A phenylalanine on a β-strand, with leucine, valine and tyrosine side chains nearby, marks the site considered here on YdaM, a putative diguanylate cyclase from Eubacteriales. Helices and loops complete the surface, adding more leucines and several positive charges. All structures and binding effects here are computed rather than measured, and may be mistaken.

Target sequence: MLQSEAVQARRKSKRFSLVLIDPELLQPFHNPWGRQAREHVQGIVAKVIKRVLLEGDNVVRYRGEGFLIFLPNAGSLTALLVADMIRRAVERTKWPGGMTVTVSAGVASYPDDGERLTELLKNLESALSRAKSEGRNQVHCVSVRL

Starting minibinder, 63 residues: SSEEVVKQAKELGKESGNPLIEILFLIVAIINNPEIREEAKELIRAIAKEDGIDIDYEEFLDQ

Computed backbone of the complex, before any changes:
């Protein structure tokens, strides 16, 4: 019990943030690249994310087309700035084939947005869903709004 | 392969030095690769037991 409480206290002092990115692609109705266009978009978005990330940061795919970003030692405001940097970089990218690409992002920070991983992930997904429902091409955090 | 997916997730999490992040990357690996569910769950349970972490991932993953 005391050992478990000490471990949990140590974890609470080590904050981190998660960013969930979902690309939004608009392409012509008869796009010959179809599925390949989505894969190309994902590859370019991954490169944009990696240019923004610092040493110790990580990015992995999430639920197929999305990206989950891990930001060690970062609070909600830092994570919102990082997510917005990525969003703007995607917006400024010259997309081939007449495509229009944006990203929406959700942010959640440990422990403020959840001390349990499942709560943190649910809040992260909720923040992304809100960004999409409020017009896309934006960043949202459940507990903080910029 | 399934074995390499689990190994990669474990290595990503291990570099953080934070057992919550170790568990996080294994959960994400299950989400992305459902076929590894049972192997990854065993690892999550081991990490959680060793570090005294309460886990409630099963409800989340079973949706």
């Amino acid at each position: 019990m005391l050992q478990s409480e000490a471990v949990q206290a140590r974890r609470k002092s080590k904050r981190f943030s998660l960013v969930l990115i979902d690309p939004e692609l608009l392409q012509p109705f008869h796009n010959p690249w179809g599925r390949q266009a989505r894969e190309h978009v994902q590859g370019i978005v991954a490169k944009v994310i990696k240019r923004v990330l610092l040493e110790g940061d990580n990015v992995v795919r999430y639920r197929g087309e999305g990206f989950l970003i891990f930001l060690p030692n970062a609070g909600s405001l830092t994570a919102l700035l990082v997510a917005d940097m990525i969003r703007r970089a995607v917006e400024r990218t010259k997309w081939p084939g007449g495509m229009t690409v944006t990203v929406s992002a959700g942010v959640a920070s440990y422990p403020d947005d959840g001390e349990r991983l499942t709560e943190l992930l649910k809040n992260l997904e909720s923040a992304l869903s809100r960004a999409k429902s409020e017009g896309r091409n934006q960043v949202h955090c459940v507990s903080v709004r910029l | 392969s399934s074995e390499e997916v689990v190994k990669q997730a474990k290595e990503l999490g291990k570099e953080s030095g934070n057992p919550l992040i170790e568990i996080l990357f294994l959960i994400v690996a299950i989400i992305n690769n459902p076929e590894i569910r049972e192997e990854a769950k065993e690892l999550i349970r081991a990490i959680a037991k060793e570090d005294g972490i309460d886990i409630d991932y099963e409800e989340f993953l079973d949706q």

The binder lays the nonpolar face of helix 2 across target Phe70, Val60, Tyr62 and Leu117, while a later loop and helix 4 meet target Arg116, Thr118, Leu121 and Lys122. Every substitution is in the binder. Each variant is compared with the reference, the best design so far.

## Variant 1: positions 21 and 27

Changing isoleucine 21 to alanine and isoleucine 27 to methionine is predicted to boost binding. Ala21 keeps target Phe70 but gives up Phe16, and Met27 still meets target Leu117. A smaller side chain at one position or a more flexible one at the other may seat helix 2 better. Both are carried forward.

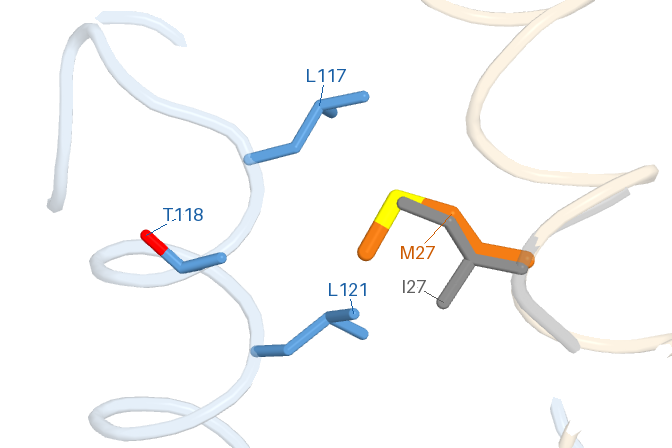
Isoleucine 27 (old, gray) to methionine (new, orange), with target Leu117, Thr118 and Leu121 in blue. Here and below, any dashes link polar atoms that lie close in one sampled model; the text goes by what most predictions agree on, which may be fewer bonds.

## Variant 2: positions 15 and 20

Glutamate 15 to lysine with leucine 20 to histidine leaves predicted binding about level. On helix 2, His20 trades target Leu117 for Phe16 and hydrogen bonds to Tyr110 and the Lys12 backbone, perhaps an even exchange. Position 15 loses a marginal contact with target Asn58. The reference stays.

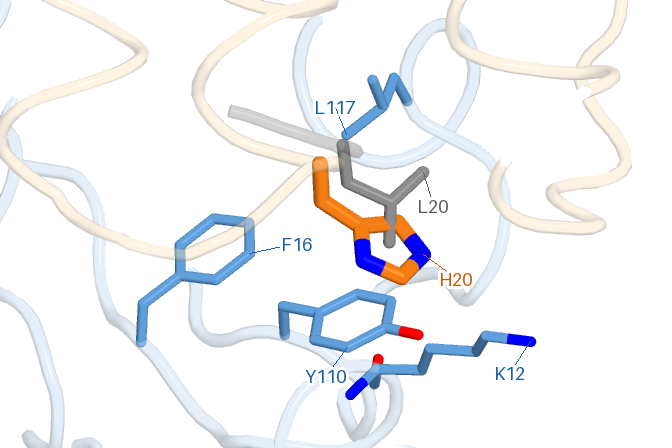
Leucine 20 to histidine, among target Lys12, Phe16, Tyr110 and Leu117.

## Variant 3: positions 19, 27, 32 and 54

Proline 19 to glutamine, methionine 27 to isoleucine, asparagine 32 to threonine and aspartate 54 to glutamine together bring a large predicted loss. The binder cannot be placed reliably. In the reference, Asn32 hydrogen bonds to the backbone of target Arg61 and Arg63. Threonine may be too short for this, though the other substitutions could contribute.

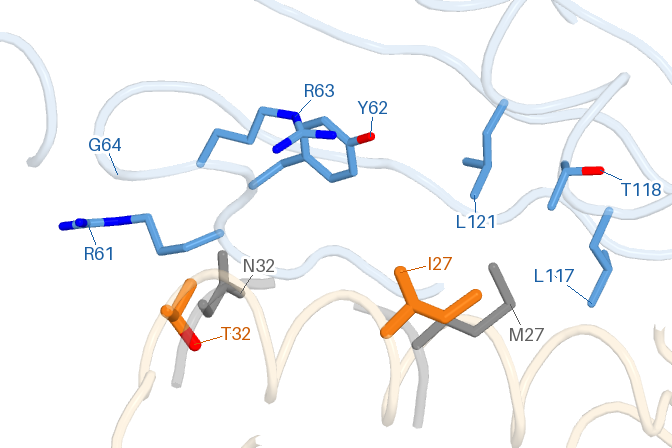
Asparagine 32 to threonine and methionine 27 to isoleucine, overlaid on the reference pose near target Arg61, Arg63 and Leu117.

## Variant 4: positions 15 and 60

Pairing glutamate 15 to lysine with phenylalanine 60 to proline makes little predicted difference. Phe60, on helix 4, rests against target Thr118, Leu121 and Lys122, whereas proline only grazes Thr118. New contacts from binder Asn18 to the target Lys14 backbone and from Met27 to target Thr118 may compensate. Neither substitution is kept.

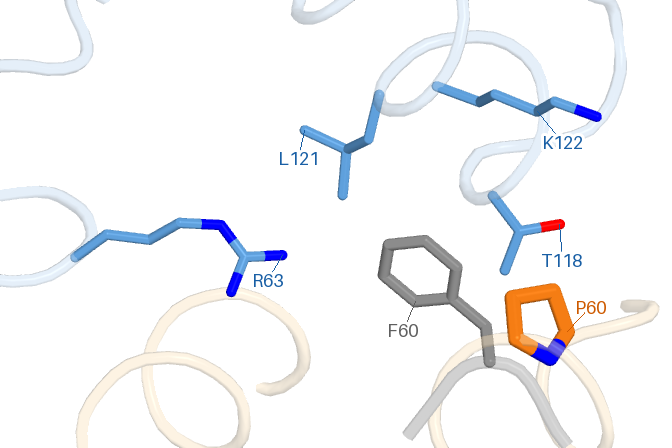
Phenylalanine 60 to proline, beside target Thr118, Leu121 and Lys122.

## Variant 5: positions 25 and 52

With phenylalanine 25 to aspartate and glycine 52 to valine, the design is predicted to bind far worse. No dependable pose emerges. Phe25, on helix 2, covers target Val60 and Phe70, where burying a charge is probably costly. Gly52 has no stable contact, but valine could strain its loop.

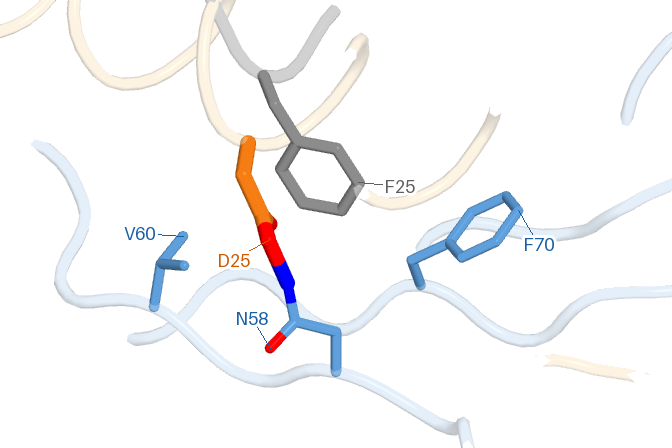
Phenylalanine 25 to aspartate, with target Asn58, Val60 and Phe70.

## Variant 6: positions 6, 18, 54 and 55

The combination of valine 6 to isoleucine, asparagine 18 to aspartate, aspartate 54 to glutamate and isoleucine 55 to valine outperforms the reference in silico. The contacts do not explain why: positions 6 and 55 make no lasting ones, and position 54 loses its salt bridge to target Arg116. Loop residue Asp18 brushes target Lys14, so charge attraction may help. All four enter the reference.

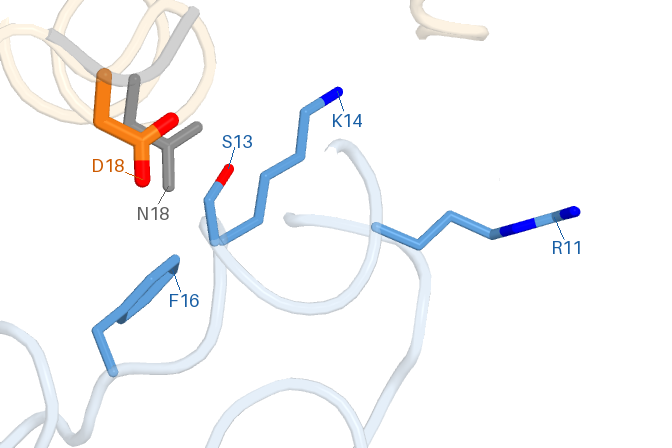
Asparagine 18 to aspartate, near target Arg11, Ser13, Lys14 and Phe16.

## Variant 7: positions 21 and 51

Alanine 21 to isoleucine plus aspartate 51 to lysine is predicted to weaken binding. Ile21 regains target Phe16, but helix 1 residues Leu12 and Ser16 lose target Asn58 and Phe70, respectively. Position 51 stays out of contact. The added bulk may lift helix 1 away, which fits variant 1.

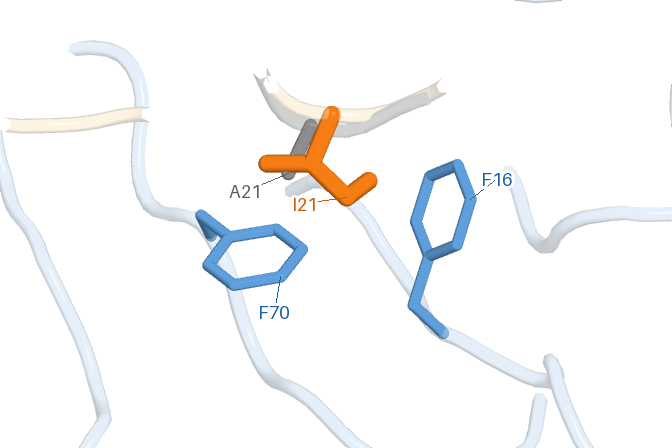
Alanine 21 to isoleucine, beside target Phe16 and Phe70.

## Variant 8: positions 25 and 56

Changing phenylalanine 25 to leucine and aspartate 56 to serine is predicted to diminish binding sharply, leaving the pose uncertain. In the reference, loop residue Asp56 forms a salt bridge with target Arg116 and a hydrogen bond with Thr118. Serine lacks the charge and leucine lacks the ring; either could matter.

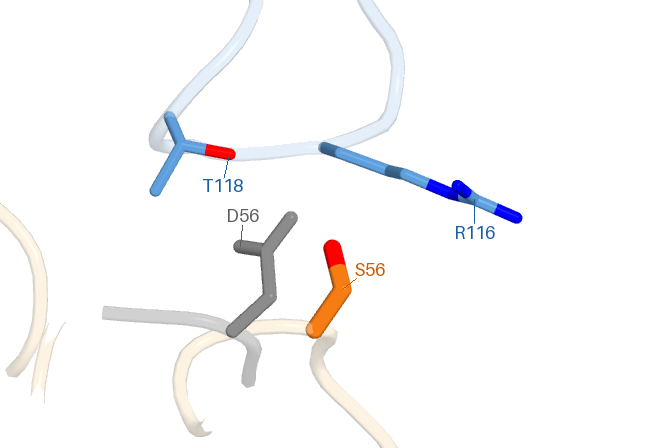
Aspartate 56 to serine, with target Arg116 and Thr118.

## Variant 9: positions 28 and 56

Valine 28 to methionine with aspartate 56 to tyrosine gives a large predicted loss, and no trustworthy pose. Methionine may crowd target Tyr62, which Val28 touches from helix 2, while tyrosine cannot replace the salt bridge to target Arg116.

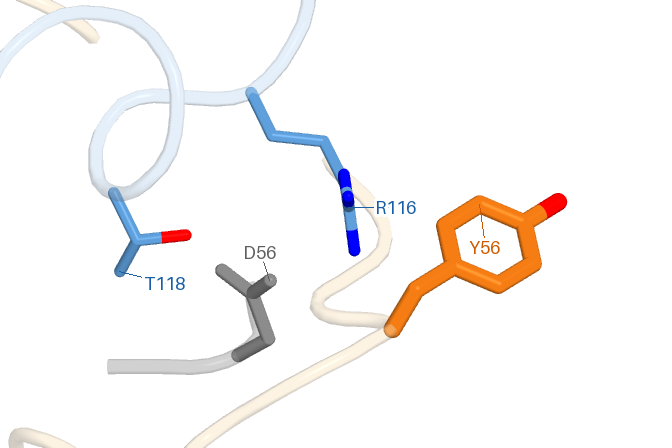
Aspartate 56 to tyrosine, overlaid on the reference pose by target Arg116 and Thr118.

## Variant 10: positions 18 and 20

A variant carrying aspartate 18 to asparagine and leucine 20 to histidine underperforms in silico. Yet Asn18 gains a hydrogen bond to the target Lys14 backbone, and His20 keeps leucine's partners while adding one to target Tyr110. Since histidine is tolerated in variant 2, the lost charge is a plausible cause. Extra hydrogen bonds need not help, because polar groups must shed water to form them.

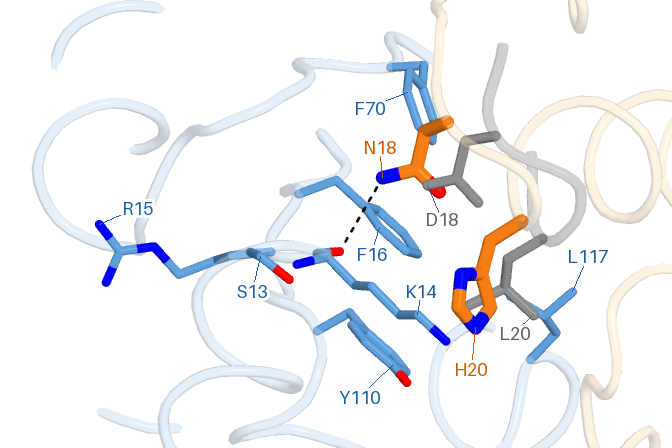
Leucine 20 to histidine and aspartate 18 to asparagine, near target Lys14, Phe16, Phe70 and Tyr110.

## Variant 11: positions 20, 32, 51 and 56

Leucine 20 to isoleucine, asparagine 32 to isoleucine, aspartate 51 to glutamate and aspartate 56 to glutamate are together predicted to weaken binding greatly. The binder docks differently: Ile32 takes over Leu20's place on target Phe16, Tyr110 and Leu117, Ile20 moves to target Val60, and Glu56 disengages. Polar Asn32 may help specify how an otherwise greasy helix sits.

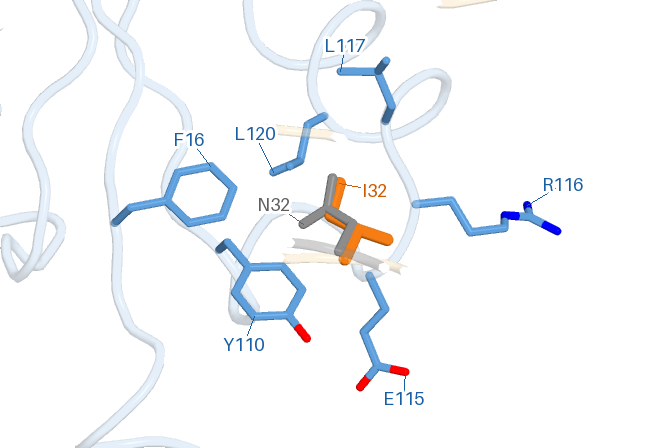
Asparagine 32 to isoleucine, with the old binder overlaid on the new pose near target Phe16, Tyr110 and Leu117.

## Variant 12: positions 12 and 56

After leucine 12 to serine and aspartate 56 to glutamine, the design is predicted to bind much worse. Ser12 swaps packing against target Asn58 for a backbone hydrogen bond. Gln56 touches target Arg116 but makes neither of aspartate's polar contacts. The pose shifts and binder Phe60 loses its packing, suggesting that Asp56 may help position helix 4.

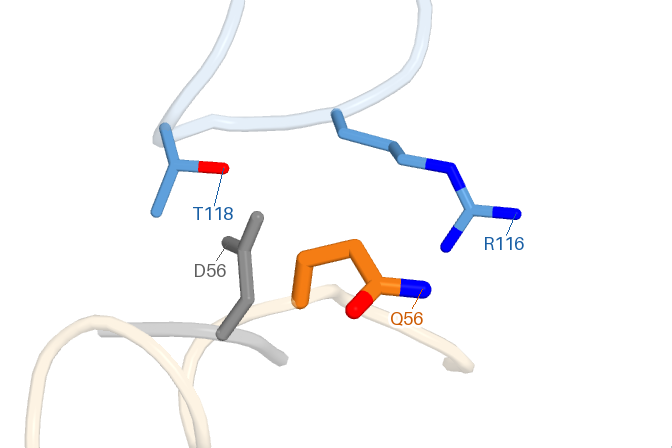
Aspartate 56 to glutamine, beside target Arg116 and Thr118.

## Variant 13: positions 20 and 59

Leucine 20 to alanine with glutamate 59 to leucine produces a steep predicted loss. Ala20 reaches target Phe16 but no longer Tyr110 or Leu117. On helix 4, Leu59 forfeits a salt bridge to target Lys122, and binder Phe60 loses target Leu121 and Lys122. Both regions suffer, so the cause cannot be assigned to one.

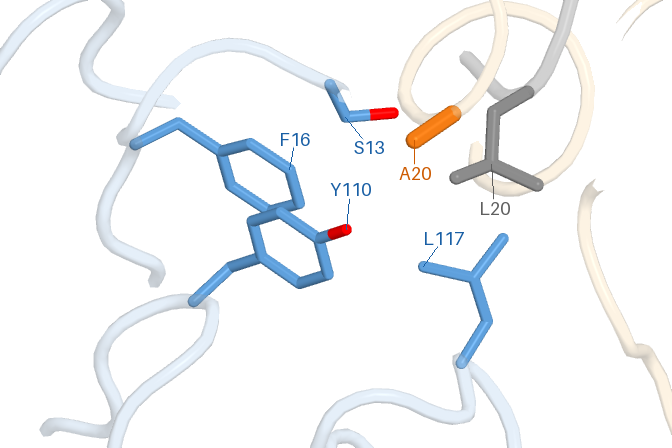
Leucine 20 to alanine, with target Phe16, Tyr110 and Leu117.

## Variant 14: positions 25, 31, 53 and 60

Combining phenylalanine 25 to glutamine, isoleucine 31 to phenylalanine, isoleucine 53 to phenylalanine and phenylalanine 60 to tyrosine is predicted to diminish binding severely. The pose is unresolved. Glutamine probably suits target Val60 and Phe70 poorly, and a ring replacing Ile31 may crowd target Tyr62 and Arg63. The added hydroxyl at position 60 cannot be judged separately.

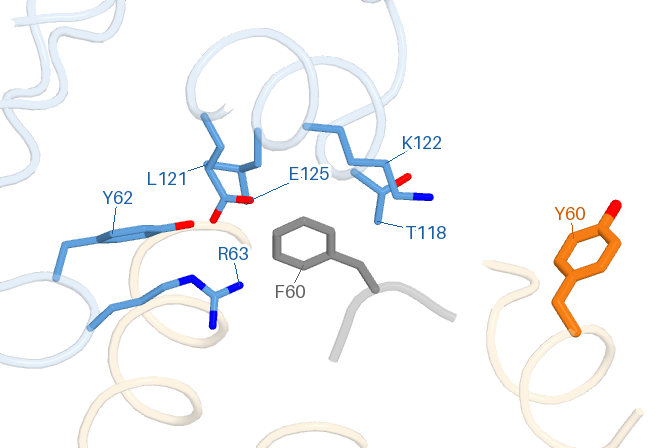
Phenylalanine 60 to tyrosine, overlaid on the reference pose near target Thr118, Leu121, Lys122 and Glu125.

## Variant 15: positions 6, 25, 27 and 32

With isoleucine 6 to valine, phenylalanine 25 to leucine, methionine 27 to isoleucine and asparagine 32 to aspartate, the binder underperforms heavily in silico and finds no convincing placement. Two earlier substitutions are undone and the Phe25 ring is gone. Aspartate also lacks the hydrogen bond donor that Asn32 may offer the backbone of target Arg61 and Arg63.

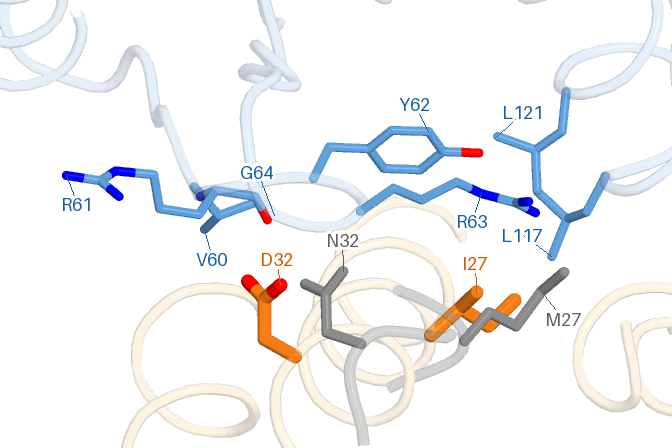
Asparagine 32 to aspartate and methionine 27 to isoleucine, with target Arg61, Arg63 and Leu117.

## Variant 16: positions 51 and 60

Aspartate 51 to glutamate with phenylalanine 60 to glutamine is a large predicted loss. Position 51, on helix 3, has no steady partner either way, while Gln60 keeps target Thr118 but loses Leu121 and Lys122. Lost packing alone cannot explain this, because proline gives up the same contacts in variant 4 with no net cost.

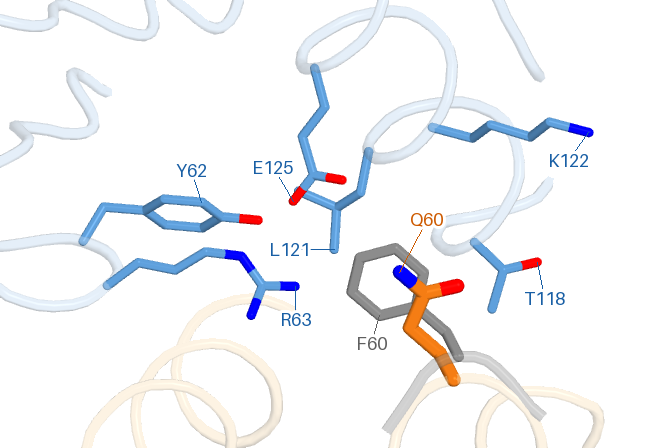
Phenylalanine 60 to glutamine, beside target Thr118, Leu121 and Lys122.

## Variant 17: positions 25 and 35

Changing phenylalanine 25 to leucine and glutamate 35 to aspartate is predicted to weaken binding sharply. Leu25 no longer holds target Val60 or Phe70, and position 35 makes no stable contact before or after. This is the clearest sign that position 25 needs a ring's reach and flat surface as well as nonpolar character.

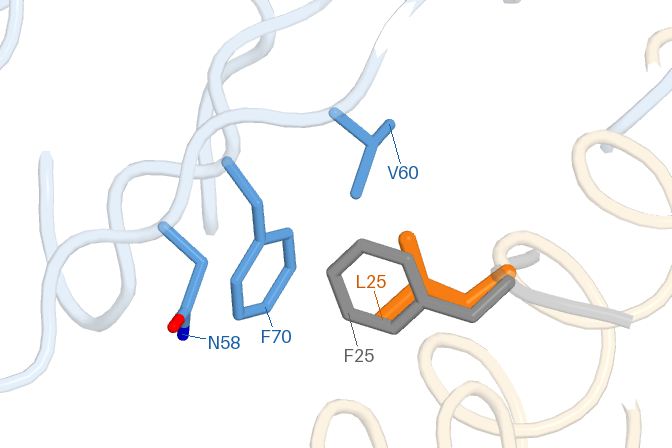
Phenylalanine 25 to leucine, near target Asn58, Val60 and Phe70.

## Variant 18: positions 31 and 56

Given isoleucine 31 to tyrosine and aspartate 56 to threonine, the design is predicted to bind far worse. Without a reliable pose, the reasons are tentative: tyrosine may be too bulky beside target Tyr62 and Arg63, and threonine offers target Arg116 no charge.

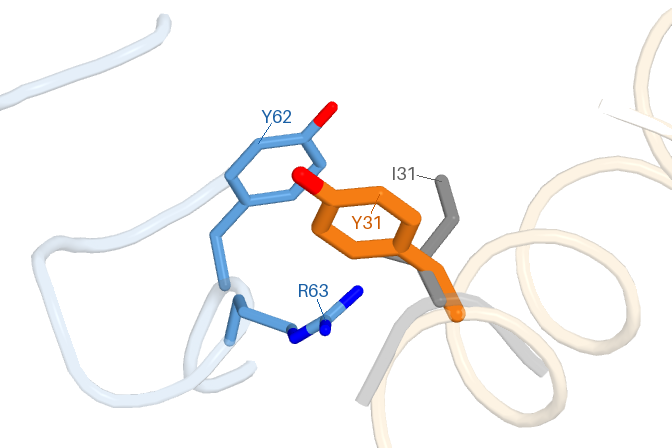
Isoleucine 31 to tyrosine, with target Tyr62 and Arg63.

## Variant 19: positions 12, 25, 51 and 53

Leucine 12 to phenylalanine, phenylalanine 25 to tyrosine, aspartate 51 to asparagine and isoleucine 53 to threonine jointly give a large predicted loss. Tyr25 keeps its packing and hydrogen bonds to the target Asn58 backbone, while Phe12 moves from target Asn58 to Val60. The binder shifts, drawing its Leu20 off target Tyr110 and Leu117. Either enlarged side chain may displace helix 2.

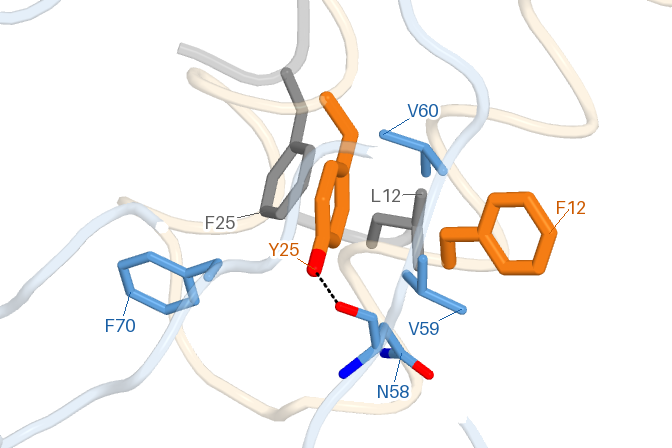
Phenylalanine 25 to tyrosine and leucine 12 to phenylalanine, beside target Asn58, Val60 and Phe70.

## The resulting design

Variant 6 is the best overall and is predicted to bind far better than the start. It carries Ala21 and Met27 from variant 1, plus Ile6, Asp18, Glu54 and Val55.

Final sequence: SSEEVIKQAKELGKESGDPLAEILFLMVAIINNPEIREEAKELIRAIAKEDGIEVDYEEFLDQ

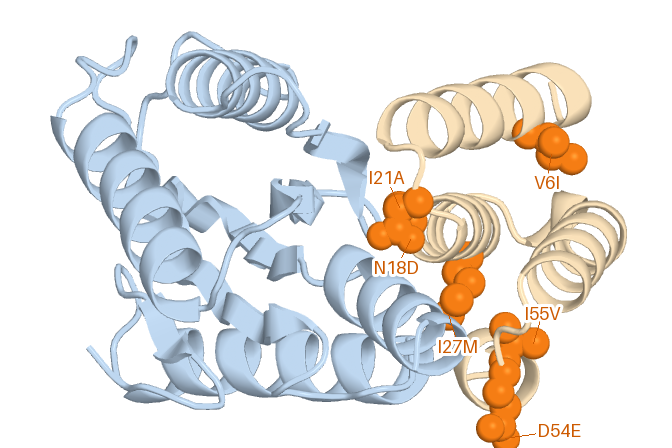
The final complex, with the target pale blue, the binder pale orange and side chains that differ from the start as orange spheres.

## What this target wants

The predictions favor a nonpolar helix 2 with well-matched side chain sizes: phenylalanine at 25 over target Val60 and Phe70, a small alanine at 21, and leucine at 20 against target Phe16, Tyr110 and Leu117. Binder Ile23, Leu24 and Met27 also cover target Leu117, while aliphatic Val28 and Ile31 meet target Tyr62.

Around this core, they favor asparagine at 32 for the backbone of target Arg61 and Arg63, and acidic residues at 56, 59 and perhaps 18, facing target Arg116, Lys122 and Lys14, respectively. Phenylalanine at 60 is a reasonable choice, although the evidence is mixed.

The predictions disfavor variants that replace binder Phe25, Asn32 or Asp56, shrink position 20, or enlarge positions 21, 28 or 31. Because every variant combines substitutions, each of these preferences remains an inference.